A binder for this site has to meet two kinds of chemistry at once. Acidic and aromatic side chains project from the target's loops, while the neighboring helices mix hydrophobic groups with serines and threonines, whose hydroxyls need partners when buried. The target is an anti-anti-sigma factor from Mycobacteriaceae, and the binder is a 78-residue miniprotein. All the structures and binding effects described here come from computational prediction, and none from laboratory measurement.

Target sequence: MPPLLTLTSTRTGEGDVVLGAVGEIDLSNVDEFRKAFYDAVAEAEAAGARLVVDFGAVEYVDSAGINVLSAGAEVIHRLIVHPLLKTTFTVSGVTELVAVELASADQAT

Starting binder sequence: SRRLVVEADGIRVRAERDGNRVSMSLEGEDIPYSISGDIDFLRSFFLYAPRPPEEFPREFQNVFAPLGFIFDRFVRLN

Predicted structure:
């Protein structure tokens, strides 16, 4: 069965468009992510707003999902990343293309 | 031949290219992984193998998951 993926689009108080995702992204559902991503890009462009991508609740992303992000990297103001994905985005080099911020998880450090 | 080495969380990714052949390896604590072949074979392999093996530790899975993207970037830059 394909992994669960929930996508939402919202606006911040500052007017930023936020594309939020919950679950996992792989080849089985990446077309849904790509569509939502470029819908969010179009919304941000129409509003003259910045685009934030919130992967704070995404626990797995493969090369298919990374390709979507990489292809649109120049229009992403900020990418919020689940701590479990820190290594994935570091070794792939996405952190060199997009301003990456780790999601605030419980800081039971 | 061209070479790439990237390291995170104690896992090392290596890629080497000799003409139309590429080899890639993930090295870490206990579960080494390697694959080699012609570029077209590897591109097809990464397209159809979206999940790391379940027996890999989470740290390896986190490096394995983007491996196809790393491969494509490595080949493009050579």

The binder approaches mainly with its second helix, joined by its first strand and nearby loops. Each variant makes one change to the parent, the best design up to that point, and is compared with it.

Gly68His is evaluated for its effect on binding, and the predicted call is strongly unfavorable. The binder's Gly68, in the second helix, just grazes the target's Ser63. With histidine there, the model cannot place the binder reliably. A plausible reading is that the helix passes too close to the target to admit a side chain.

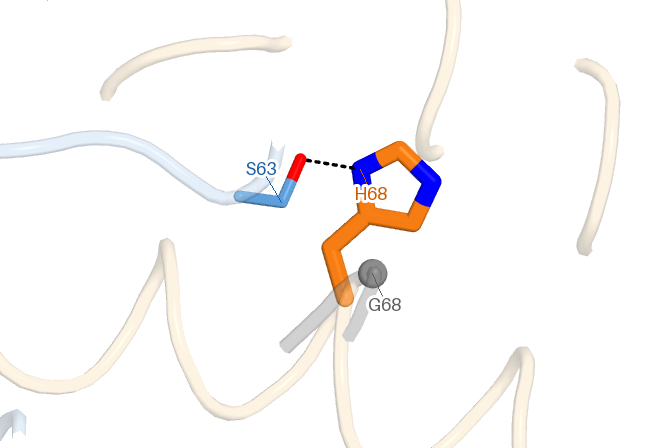
Gly68His beside the target's Ser63, with the old side chain in gray, the new one in orange and target residues in blue. These views use one predicted model apiece and draw its polar contacts as dashes; only those that persist from model to model count as bonds in the text.

The Arg51Glu variant is predicted to bind much less tightly than the parent. From a binder loop, Arg51 forms salt bridges with the target's Glu24 and Asp26 and rests against its Tyr60. Glutamate gives no dependable arrangement of the complex, probably because it removes those bridges and brings negative charge to an acidic patch.

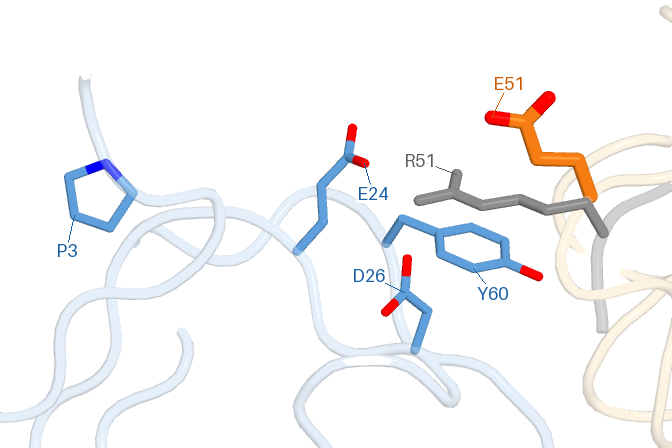
Arg51Glu with the target's Pro3, Glu24, Asp26 and Tyr60.

Variant Ala65Val shows a large loss in computed affinity. Ala65, in the binder's second helix, lies against the target's Tyr60 and makes a backbone-to-backbone hydrogen bond with its Ser63. With valine, the binding mode becomes uncertain. Such a bond needs the main chains close together, and a branched side chain may hold them apart.

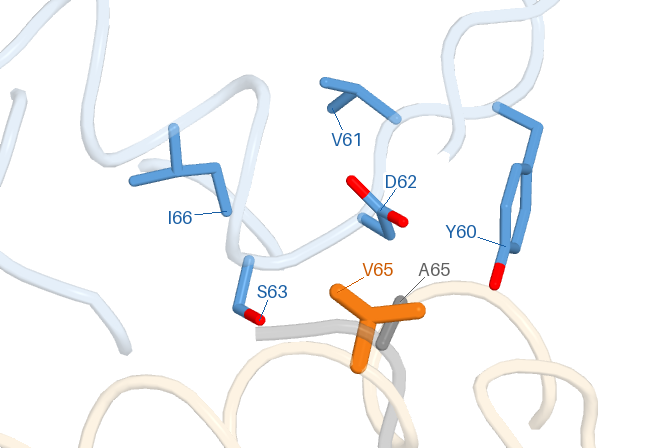
Ala65Val with the target's Tyr60, Val61, Asp62, Ser63 and Ile66.

With Ala8Ile, the binder's modelled hold on the target loosens sharply. Ala8, on the first strand, only skims the target's Thr87, Thr90 and Val91. Isoleucine settles against Val91, as does the binder's Pro66, but its Val6 and Val63 lose that contact and Ala65 loses its backbone bond to the target's Ser63. The added bulk seems to displace existing interactions.

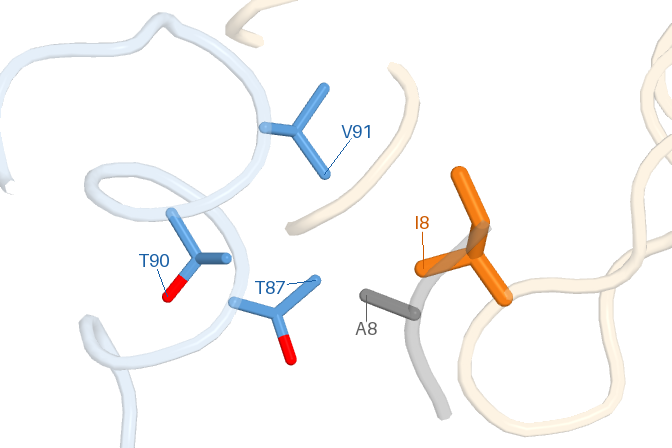
Ala8Ile with the target's Thr87, Thr90 and Val91.

Against the target, Ala65Lys is predicted to perform far worse than the parent. Again no reliable complex emerges to replace alanine's close fit with the target's Tyr60 and Ser63. Lysine is flexible and could in principle pair with nearby acidic residues, so its result, alongside valine's, suggests a lack of room.

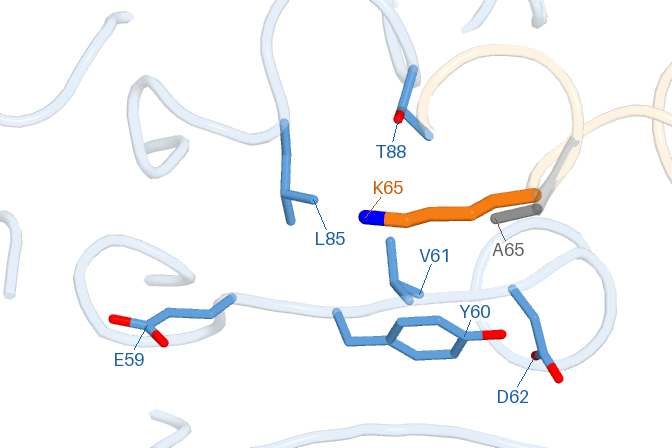
Ala65Lys with the target's Glu59, Tyr60, Val61, Asp62, Leu85 and Thr88.

Tyr33Trp is annotated as affinity-enhancing in the prediction. The position lies on the binder's fourth strand, and neither ring makes a lasting contact with the target, so the contacts do not explain the gain. An effect on the binder's own fold is possible but unproven. Trp33 is carried forward in the new parent.

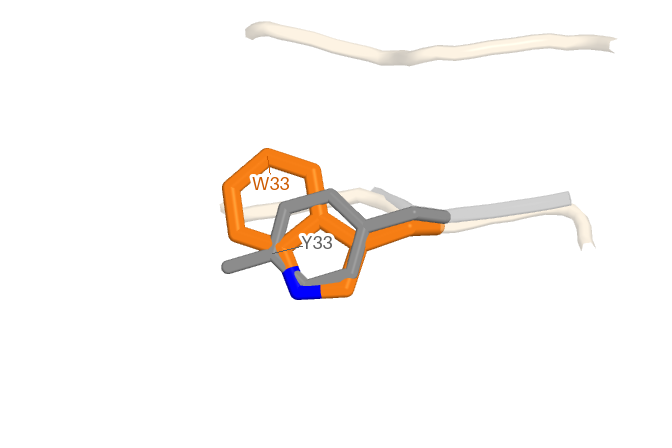
Tyr33Trp, with no target residue near enough to be drawn.

For Ala65Gly, the computed call on binding is unfavorable. In this parent, the binder's Ala65 touches the target's Tyr60 and Asp62. Glycine keeps the backbone bond to the target's Ser63 but gives up both of those contacts. The methyl group appears useful in this setting, though removing it costs less than enlarging it did.

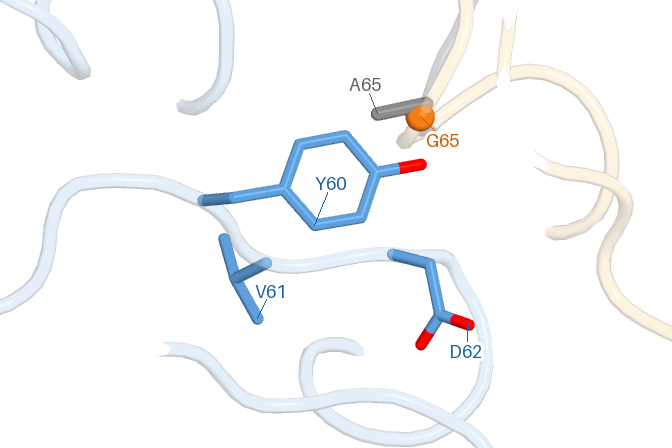
Ala65Gly with the target's Tyr60, Val61 and Asp62.

The Ile70Tyr variant is expected to bind far less tightly than the parent. Ile70, in the binder's second helix, fits against the target's Val91 and Ser92. Tyrosine merely brushes Val91, and a new contact between that valine and the binder's Pro66 does not compensate. A compact aliphatic group seems to suit this spot better than a long ring with a polar tip.

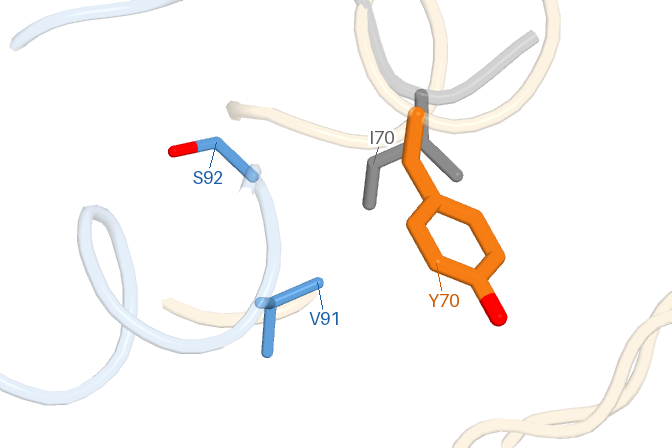
Ile70Tyr with the target's Val91 and Ser92.

Variant Ala8Leu registers a loss in predicted affinity. Leucine presses against the target's Thr87 and Val91, which alanine scarcely reaches, and other contacts appear, including a salt bridge from the binder's Arg58 to the target's Glu24. However, the binder's Ala65, Phe69 and Ile70 lose their links to the target's Ser63, Ser70 and Ser92, respectively. As with isoleucine, filling this space appears to disturb the seating of the second helix.

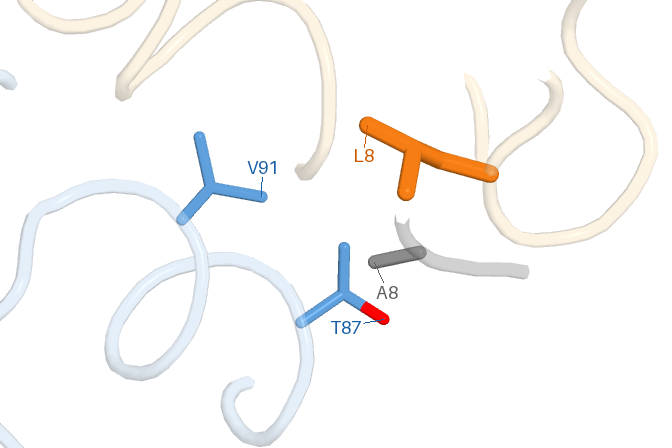
Ala8Leu with the target's Thr87 and Val91.

With Asp9Val, the computed hold on the target is essentially unchanged. Asp9, in a binder loop, touches and hydrogen-bonds to the target's Thr87. Valine cannot make that side-chain bond and has only a glancing contact, but the binder's Glu59 now bonds to Thr87, which may offset the loss. The parent keeps Asp9.

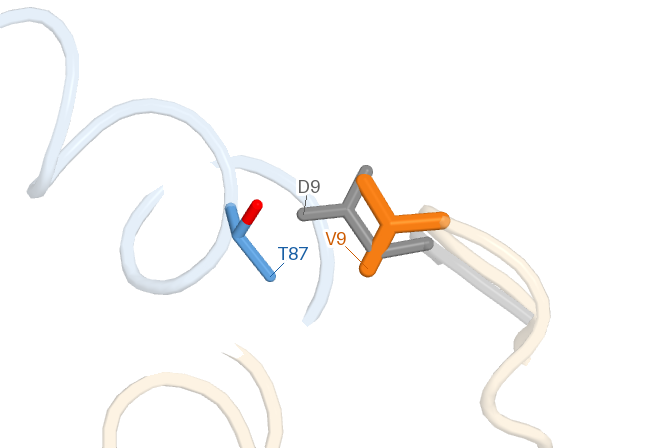
Asp9Val with the target's Thr87.

The Phe69Leu variant performs far worse than the parent in the model. From the second helix, the binder's Phe69 spans the target's Ser63, Ile66, Asn67, Ser70 and Ser92. Leucine reaches neither Ser70 nor Ser92, and the binder's Ile70 also leaves Ser92. New hydrogen bonds from the binder's backbone to Ser63 do not make up for this, suggesting that the breadth of the aromatic ring matters.

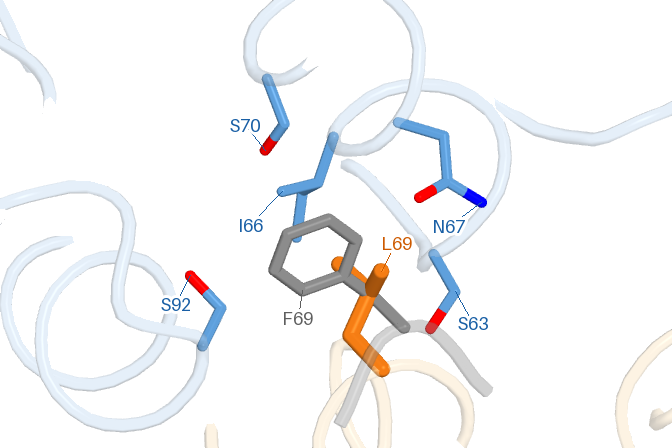
Phe69Leu with the target's Ser63, Ile66, Asn67, Ser70 and Ser92.

The predicted annotation for Val63Met is strongly affinity-reducing. In this parent, Val63 of the second helix lightly touches the target's Thr87 and Val91. Methionine meets both more fully, and the binder's backbone gains bonds to the target's Ser63. These contacts do not account for the loss, and they show that a fuller interface can still fare worse.

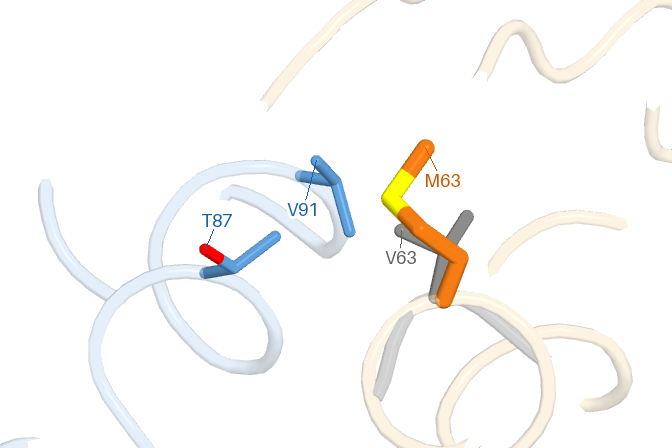
Val63Met with the target's Thr87 and Val91.

Gly68Asp is assessed for binding, and the modelled verdict is strongly unfavorable. Where the binder's glycine sits just at the edge of the target's Ser63, aspartate leaves the model without a trustworthy complex. Histidine and aspartate differ in size and charge yet behave alike, which supports the idea of a gap too narrow for either.

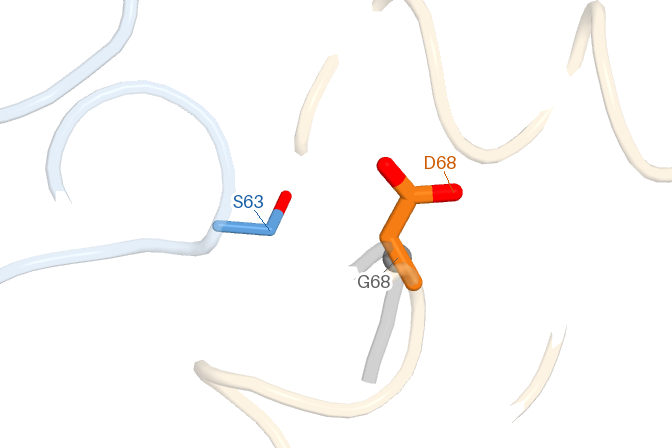
Gly68Asp with the target's Ser63.

The Arg51Gln variant is computed to bind much more weakly than the parent. Glutamine keeps none of arginine's contacts with the target's Glu24, Asp26 and Tyr60, although the binder's Ala65 gains a bond to the target's Ser63. Since glutamine is neutral, repulsion alone is unlikely to explain the earlier glutamate result. The site appears to need arginine's positive charge, its reach, or both.

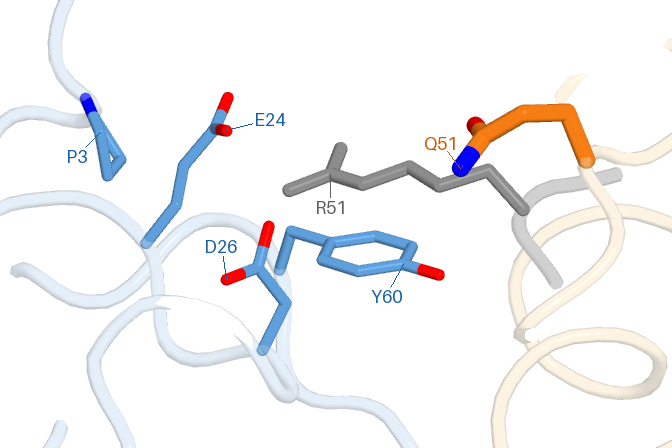
Arg51Gln with the target's Pro3, Glu24, Asp26 and Tyr60.

Variant Asp72His brings a drop in expected affinity. The position belongs to the binder's second helix, but neither side chain engages the target consistently. The contacts offer no explanation, and any effect through overall charge or helix stability remains a guess.

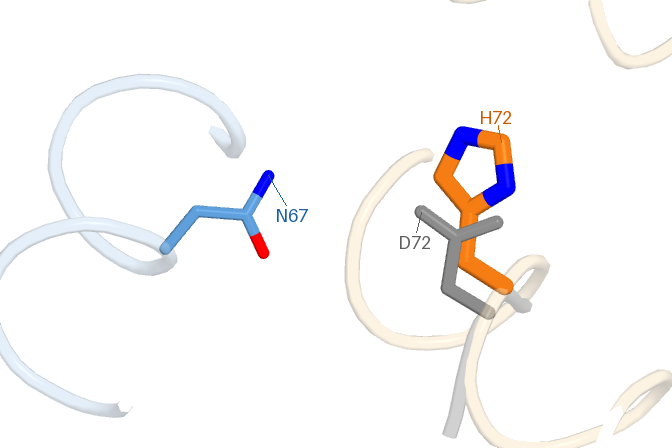
Asp72His with the target's Asn67.

With Pro66Ala, the predicted hold on the target tightens greatly. Pro66, within the binder's second helix, leans on the target's Thr88, whereas alanine forms a backbone hydrogen bond to its Ser63. Elsewhere, the binder's Ala8 meets the target's Thr90, Asp9 forms a salt bridge with its Lys86, and Ile11 reaches its Thr87. Removing proline's ring frees a backbone NH and may let the helix and adjoining strands settle more closely. Ala66 joins Trp33 in the new parent.

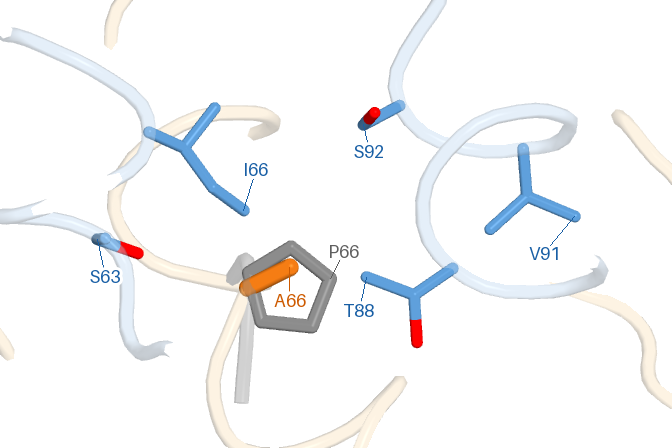
Pro66Ala with the target's Ser63, Ile66, Thr88, Val91 and Ser92.

Against the target, Asn62Pro is modelled as performing far worse than the parent. The binder's Asn62, also in the second helix, hydrogen-bonds to the backbone of the target's Glu59 and Leu84 and touches its Leu85. Of this residue's contacts, proline retains only a backbone bond to the target's Thr88. Some new contacts form elsewhere, but the binder's Val6 leaves the target's Val91, and Asp9 and Ile11 no longer lie against its Thr87. The missing amide and a distorted helix could both contribute.

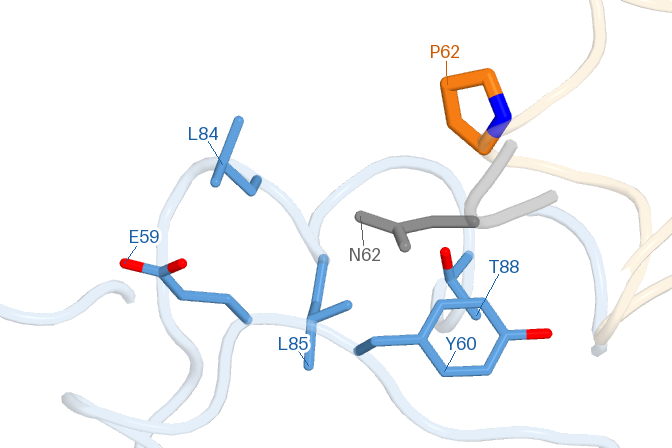
Asn62Pro with the target's Glu59, Tyr60, Leu84, Leu85 and Thr88.

Arg51Trp is classed by the prediction as strongly affinity-reducing. Tryptophan might seem a good partner for the target's Tyr60, but it finds no stable contact, and the salt bridges to Glu24 and Asp26 disappear. The binder's Asn62 and Val63 lose contacts too. Together with glutamate and glutamine, this suggests that bulk and polarity are poor substitutes for a long cationic side chain.

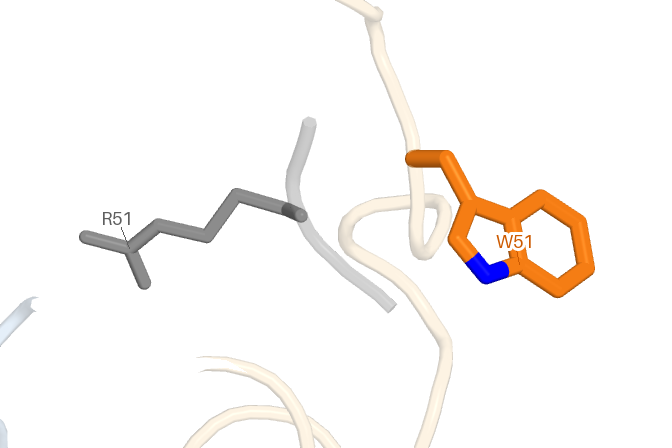
Arg51Trp, with the old binder laid onto the new pose and no target residue near enough to be drawn.

Ala65Gly is evaluated again, now in the parent carrying Ala66, and the predicted call is neutral. Glycine keeps the backbone-to-backbone bond with the target's Ser63 but loses contact with its Tyr60 and Asp62, and further bonds to Ser63 from binder positions 65, 66, 68 and 69 lapse. The contacts do not show why this costs so little. The same change was unfavorable alongside Pro66, so the methyl group's value seems to depend on its surroundings. The parent retains Ala65.

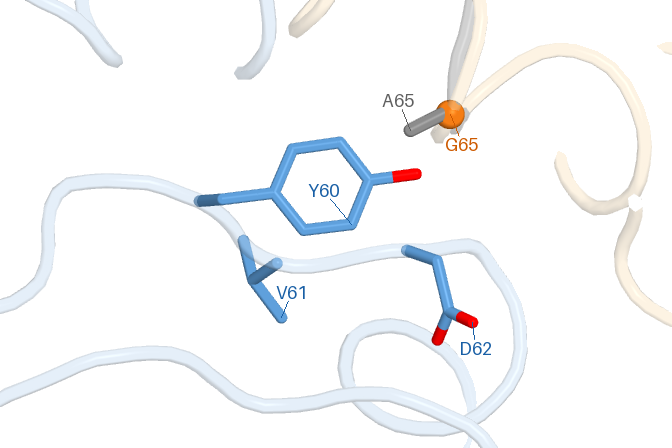
Ala65Gly with the target's Tyr60, Val61 and Asp62.

The best design overall carries Tyr33Trp and Pro66Ala. It is predicted to bind far better than the starting binder, and its interface is modelled with confidence.

Final binder sequence: SRRLVVEADGIRVRAERDGNRVSMSLEGEDIPWSISGDIDFLRSFFLYAPRPPEEFPREFQNVFAALGFIFDRFVRLN

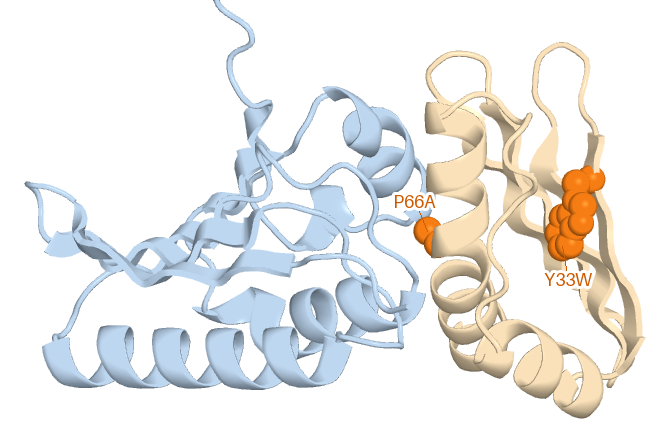
The whole final complex, with the target in pale blue, the binder in pale orange and the side chains that differ from the start as orange spheres.

For this target, the predictions favor a binder that brings a helix backbone close to the target's Ser63. That calls for small residues: glycine at binder position 68, alanine in place of proline at 66, and alanine at 65, where glycine is tolerated in the Ala66 background. Around this close approach, they favor arginine at 51 for the target's Glu24, Asp26 and Tyr60, and asparagine at 62 for the backbone of its Glu59 and Leu84. The broad ring of the binder's Phe69 covers the surface from the target's Ser63 to its Ser70 and across to Ser92.

Around the target's Val91, modest hydrophobic groups are preferred, as in the binder's Ala8, Val63 and Ile70. Position 9 is more forgiving, at least while Pro66 is present. Tryptophan at 33 and aspartate at 72 are also favored, for reasons the contacts do not reveal. The predictions argue against enlarging positions 8, 63, 65, 68 and 70, shrinking the ring at 69, removing the positive charge at 51, or placing proline at 62 or 66.